The target was a DUF1559 domain-containing protein from an Armatimonadota bacterium.

Target sequence: MGDARSWVDTIQPYSKSLLIHRCPSDSSSLWEAQGEHRTTSYGLNAYFTPNHAPYFGVRMANVNTPAQCILAAELTDPVTEDHFMPMMFGNPPKVNDPDGMEEQWDRDKAEPKQVAIRRHQGGANYVFAEGHTKFHRFDQTWQQAIGQAPTVDWYDPEKL

Starting binder sequence: MVTDAEIDAAVAKILKAVDQGSEDFADAFIKQGAVRLHRKHPSSDYQDIKRRLRKRFDRAMRRR

In silico complex, binder last:
């Protein structure tokens, strides 16, 4: 598997700079940890990871509305990976995965565990596939009632 | 209404993803397929689409 950040060079310079630097407001203690440690404040939406099987990277040409699709988001303090997994948002099934999928989504709060949705004044900064960065509250990007399909999903780039 | 052909096509994608990655993610791939098919067919029941995908996927896995 390659590094999820290998395609960073193809996005706009401002967005690229944001993705490869430690954000000044990122106080995670894991930057200095030995062994597995934090390497980025912003992580890639896993739909776009080019060398992470089975996600071999959605190409930018195949994104239907790139200005409305989130490419990268701020990672919560305990995350040491360089990506987050929005396909795990919502109410994932518990059968055969008691430890894995539930680590991605807080069912009680209806909130992601990998994305720092309130680091900036009750919201967060998001990098979009077209290349711009904008502040949003999480509920503008994702909405799903229990047992239903999501009614707002700014993460899935597929044109279905 | 989600057709049997659309179910088959979605399951084929899920099987390919499992072959290239891990069966441990099968639940997530099935959920993703159901979300995408429901988006195309908003009047269809999301949980029913998920059930149809799971059933066909499980059948295909048993034949391997």
């Amino acid at each position: 598997m390659g590094d999820a950040r290998s395609w960073v060079d193809t996005i706009q310079p401002y967005s690229k700079s944001l993705l490869i630097h430690r954000c000044p407001s990122d106080s995670s203690s894991l930057w200095e940890a030995q062994g597995e440690h934090r390497t980025t404040s912003y992580g890639l939406n896993a739909y776009f990871t080019p060398n992470h099987a089975p996600y071999f990277g959605v190409r930018m040409a195949n994104v239907n509305t790139p200005a409305q699709c989130i490419l990268a988001a701020e990672l919560t303090d305990p995350v040491t990976e360089d990506h987050f997994m929005p396909m795990m948002f919502g109410n994932p099934p518990k059968v055969n995965d008691p430890d894995g999928m539930e680590e991605q989504w807080d069912r009680d709060k209806a909130e992601p565990k990998q994305v720092a949705i309130r680091r900036h004044q009750g919201g967060a900064n998001y990098v979009f596939a077209e290349g711009h960065t904008k502040f949003h509250r999480f509920d503008q990007t994702w909405q799903q009632a229990i047992g239903q399909a999501p009614t707002v999903d700014w993460y899935d780039p597929e044109k279905l | 209404m989600v057709t049997d052909a659309e179910i088959d096509a979605a399951v084929a994608k899920i099987l390919k993803a499992v072959d290239q990655g891990s069966e441990d993610f099968a639940d997530a791939f099935i959920k993703q397929g159901a979300v995408r098919l429901h988006r195309k067919h908003p009047s269809s029941d999301y949980q029913d689409i998920k059930r149809r995908l799971r059933k066909r996927f499980d059948r295909a896995m048993r034949r391997r």

Every structure and outcome here was predicted by computation, and none was measured.

The first candidate carried the binder substitutions F25E, K31R and Y46F, which together were expected to reduce affinity. In the starting design, the initial reference, loop residue F25 lay against target M85 and M88, K31 in helix 2 hydrogen-bonded to the target's F89 backbone, and Y46 in helix 3 met target Q148 and A149. The candidate had no reliable pose, but a carboxylate plausibly suited the methionines poorly.

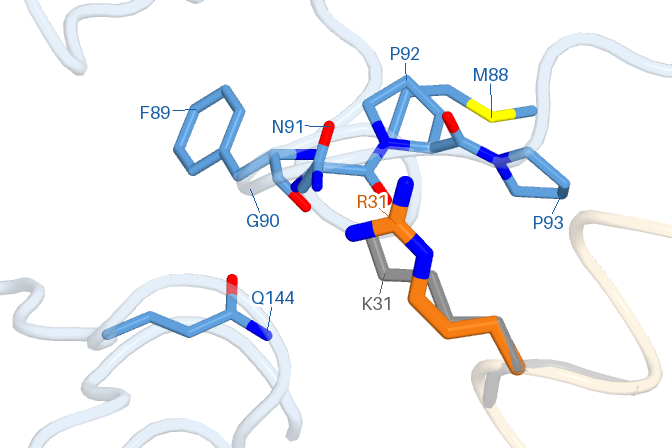
K31R laid onto the reference pose near target F89 and Q144, with the old side chain gray, the new one orange and target residues blue. Here and below, any dashes link polar atoms that lie close in one sampled model; some don't hold up in repeat predictions, and the text doesn't count them.

Combining F25S, R36N and Y46F was expected to reduce affinity greatly. R36 in helix 2 had formed salt bridges with target D156 and E158, which neutral asparagine could not reproduce, while serine offered the methionines little surface. Either loss might have contributed, though the new placement was uncertain.

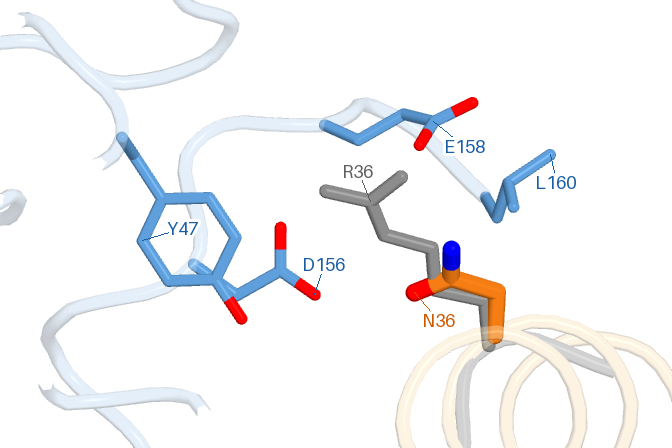
R36N overlaid on the reference pose beside target D156 and E158.

With K13R, F25Y and Q32W, affinity was expected to rise. W32 in helix 2 retained the glutamine's contact with target Y47 and extended to P54, Y55 and M87, suggesting that this hydrophobic patch welcomed a broad ring. Y25 kept only target M88, and position 13 in helix 1 still lacked a steady partner. Binder K31 gained a hydrogen bond to target Q144, while F29 left target Y55. This candidate became the reference.

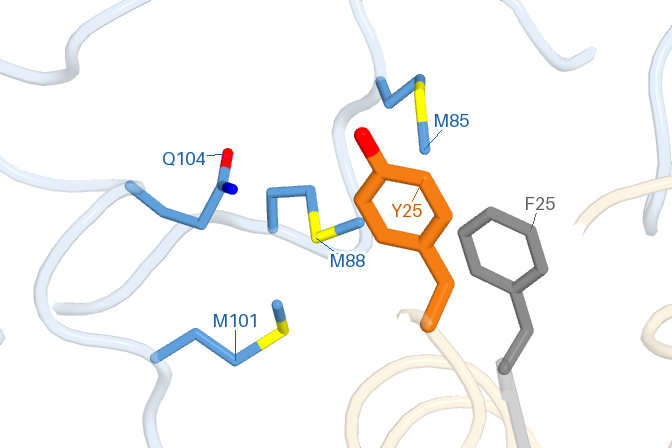
F25Y beside target M85, M88 and M101.

A large loss of affinity was predicted for K31D with V35F. Aspartate could not donate the lysine's hydrogen bonds, and phenylalanine added bulk where V35 in helix 2 had rested against target P150. Without a dependable pose, neither explanation could be confirmed.

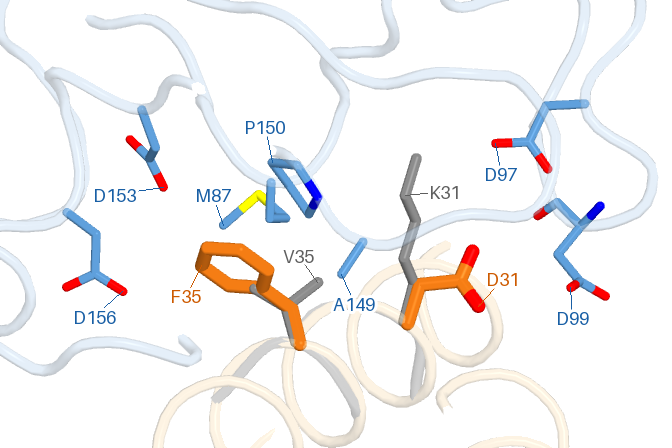
K31D and V35F on the reference pose, with target M87, D97 and P150.

G21L, Y46G and K50E were likewise expected to weaken binding sharply. G21 in helix 1 had only grazed target A53, and K50 in helix 3 had paired with target D99. The new arrangement was unresolved, but glutamate could have repelled that acid, and glycine removed the ring facing target Q148 and A149.

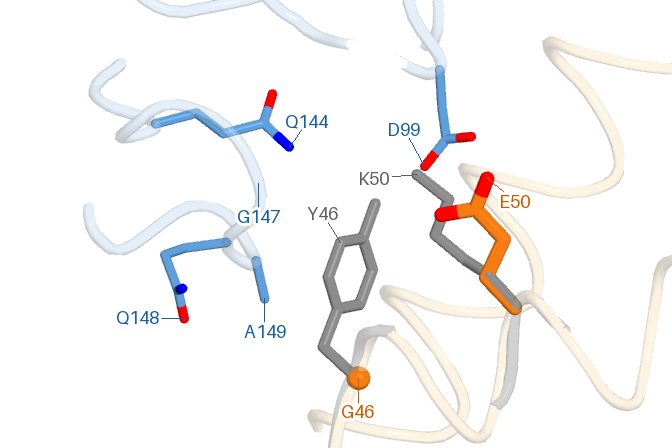
Y46G and K50E on the reference pose near target D99, Q148 and A149.

For A17L, R39K and K50R, the expectation was much lower affinity. A17 in helix 1 had sat against target P54, and R39 in helix 2 had bridged to target D153 and D156. Positions 39 and 50 stayed positive, so crowding by leucine or altered salt-bridge geometry were possible causes. No trustworthy pose emerged.

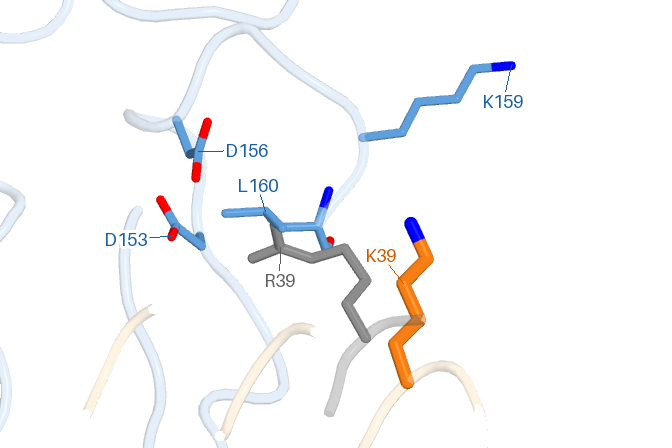
R39K near target D153, D156 and K159.

The candidate bearing K16S, K31M and R36G was expected to lose affinity heavily and could not be placed with confidence. It shortened a helix 1 side chain lying against target F56 and removed the hydrogen-bond donor at 31. Glycine also erased the charge facing target D156 and E158 and may have loosened helix 2.

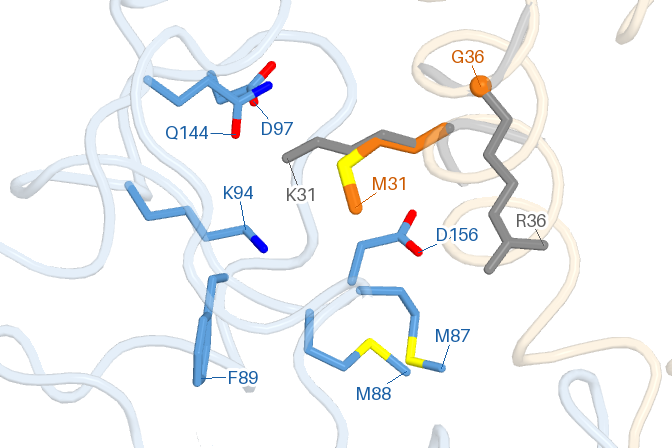
K31M and R36G on the reference pose, with target F89, Q144 and D156.

Pairing Y25L with K31L was expected to reduce affinity markedly. The complex was poorly defined, but leucine may have covered target M88 less well than an aromatic ring, and at 31 it could not hydrogen-bond to target F89 or Q144.

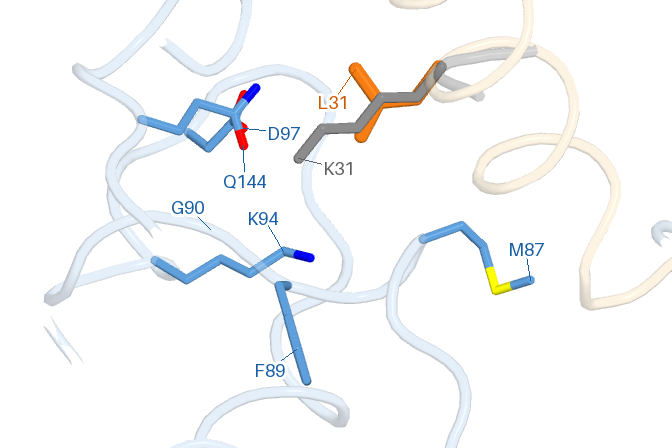
K31L on the reference pose near target F89 and Q144.

D27P, V35T and R36K were together expected to enhance affinity greatly. Early in helix 2, where proline is often tolerated, P27 met target M101; the aspartate had skirted target D99, perhaps unfavorably. T35 preserved the contact with target P150. K36 kept the salt bridges to target D156 and E158 and added hydrogen bonds to Y55 and the E158 backbone. Binder R13 now paired with target E158, and W32 hydrogen-bonded to target Y55. This richer polar network probably helped, and all three substitutions entered the reference.

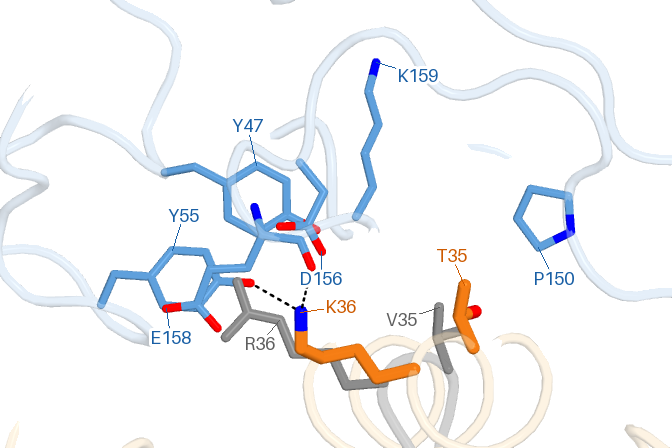
R36K and V35T among target Y55, P150, D156 and E158.

K16R with A17S left expected affinity essentially unchanged, and the reference stood. Arginine brushed target F56 as lysine had, and serine, still small, stayed against target P54.

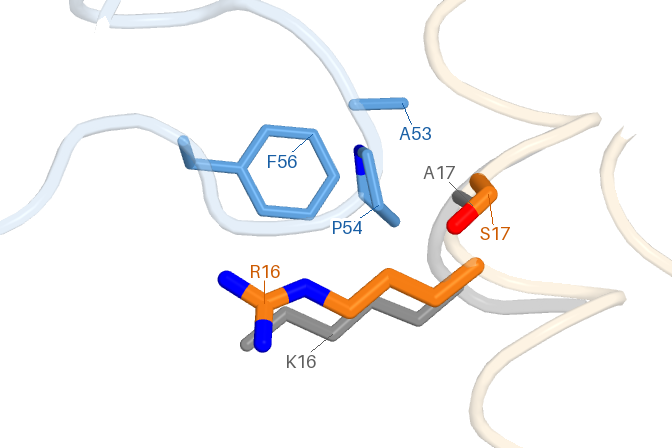
A17S and K16R beside target A53, P54 and F56.

Affinity was expected to fall steeply with R13D, K16L and A28H. D13 forfeited the salt bridge to target E158, although L16 settled more closely against target F56. In helix 2, H28 added target M101 to the alanine's contacts with M87 and M88. However, binder P27 lost M101, and the hydrogen bonds from K31 to target F89 and from W32 to target Y55 disappeared. The larger histidine may have displaced its neighbors.

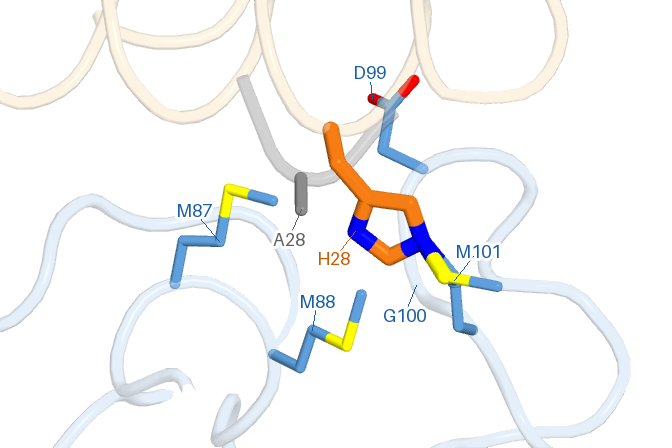
A28H beside target M87, M88 and M101.

A much weaker interaction was predicted for K31E and Q47Y, with no credible pose. Glutamate could not donate a hydrogen bond to the target's F89 backbone, and tyrosine may have disrupted the one between Q47 in helix 3 and the target's G147 backbone.

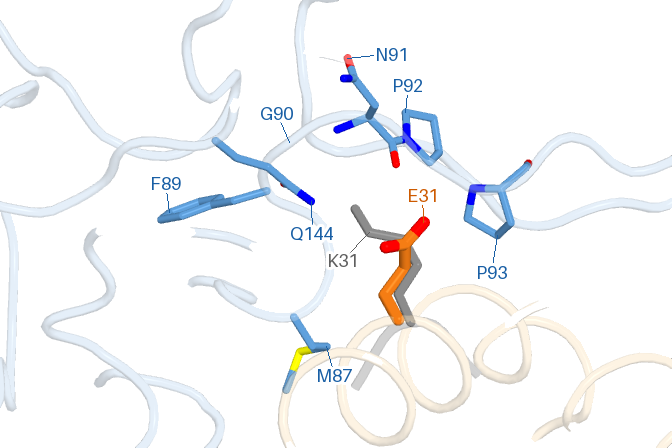
K31E on the reference pose near target F89 and Q144.

K16R and A17S returned alongside K50A, with no appreciable change in expected affinity. K50 had no steady partner in this reference, whereas A50 touched target P93; S17 loosened against target P54, and binder P27 shifted from target M101 to N96 and P98. Since the pair alone had also been neutral, the lysine appeared dispensable here. The reference was retained.

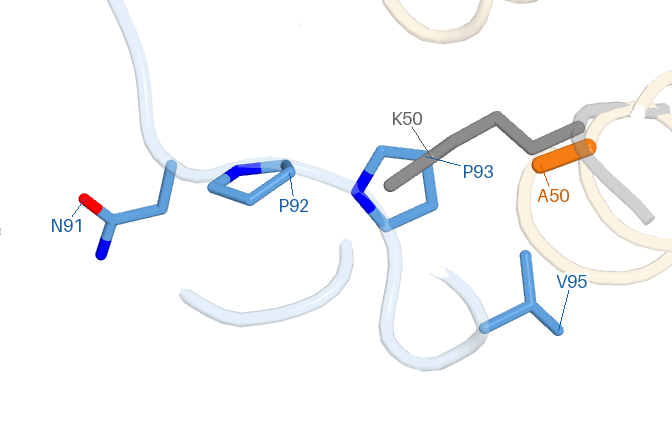
K50A near target P92 and P93.

S22G with K31A was expected to enhance affinity. Loop position 22 had no steady target contact before or after, and A31 gave up the hydrogen bond to target F89. Binder K36 gained packing against target E158 and Y46 against target G147, while A28 lost target M87. These contacts did not clearly explain the gain, but they suggested that the lysine's hydrogen bond was unnecessary and that earlier losses involving position 31 had other causes. Both substitutions were carried forward.

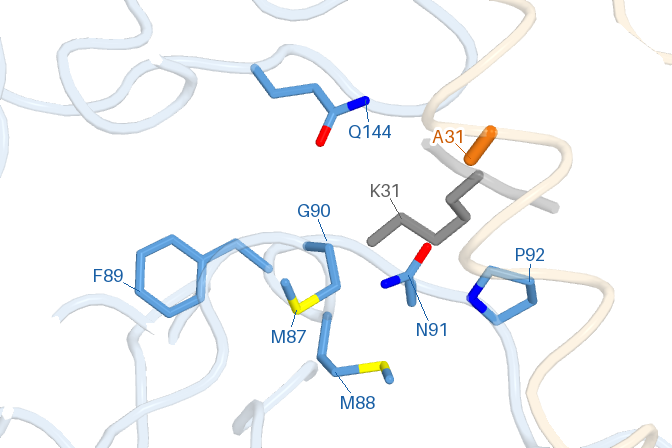
K31A near target M88, F89 and Q144.

Introducing A17V and F29E was expected to reduce affinity severely. Binder A17 and helix 2 residue F29 had both lain against target P54, with F29 also covering A53. The pose became uncertain; a branched side chain and a charge may each have fitted this nonpolar surface badly.

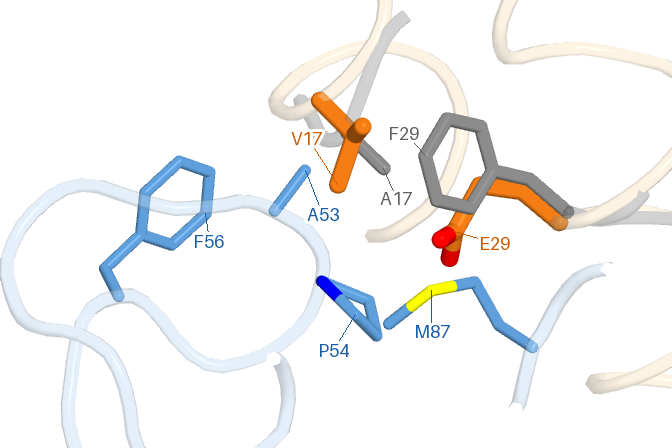
F29E and A17V on the reference pose beside target A53 and P54.

W32L, H38Y and Y46N brought a large predicted drop in affinity and no well-defined complex. Leucine lacked the indole that had spanned target Y47, P54 and Y55 and hydrogen-bonded to Y55. The other substitutions enlarged a helix 2 residue against target A149 and shrank the one covering G147 to A149, so the cause remained ambiguous.

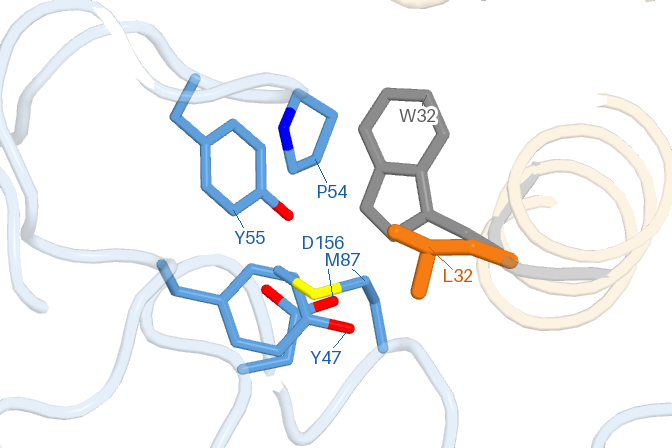
W32L on the reference pose among target Y47, P54 and Y55.

Together, D24F, A28N and A31Y were expected to lower affinity substantially. Loop residue D24 had hydrogen-bonded to target V95 backbone to backbone, A28 had nestled against target M88, and A31 had no steady partner. Added bulk could have crowded this region, though no reliable pose showed it.

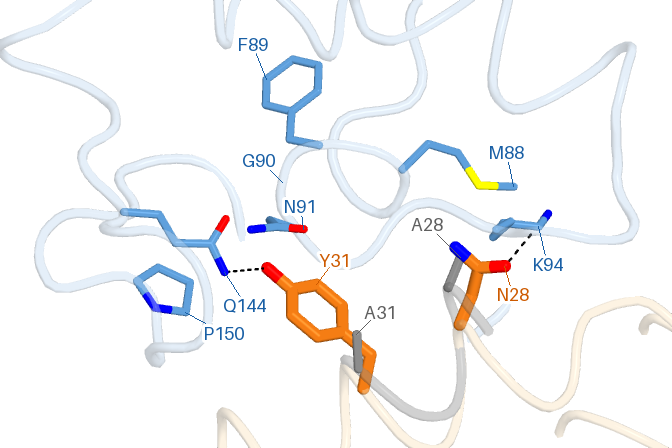
A28N and A31Y on the reference pose near target M88 and F89.

The best design was therefore the reference established by S22G and K31A, which also carried K13R, F25Y, D27P, Q32W, V35T and R36K. It had a confidently modelled interface and was expected to bind far more strongly than the start.

Final binder sequence: MVTDAEIDAAVARILKAVDQGGEDYAPAFIAWGATKLHRKHPSSDYQDIKRRLRKRFDRAMRRR

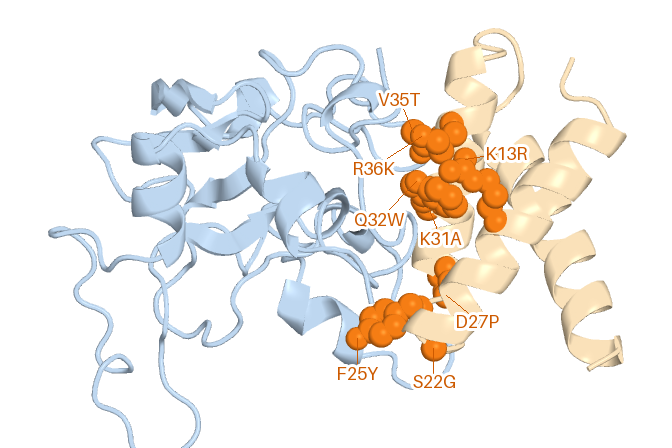
The final complex, with the target pale blue, the binder pale orange and side chains differing from the start as orange spheres.

Although substitutions were mostly assessed in groups, the predictions favored aromatic binder residues on the target's hydrophobic surfaces: Y25 against M88 and M101, F29 against A53 and P54, and W32 across Y47, P54 and Y55. They favored positive charge from binder K36 and R13 at target D156 and E158, with binder Y46 and Q47 retained along target G147 to A149. Compact side chains suited binder positions 17, 28, 31 and 35, and proline suited 27, while 16 and 50 tolerated some change. The combinations to avoid were those that enlarged the compact positions, removed the aromatic rings or stripped positive charge from the side chains facing target D156 and E158.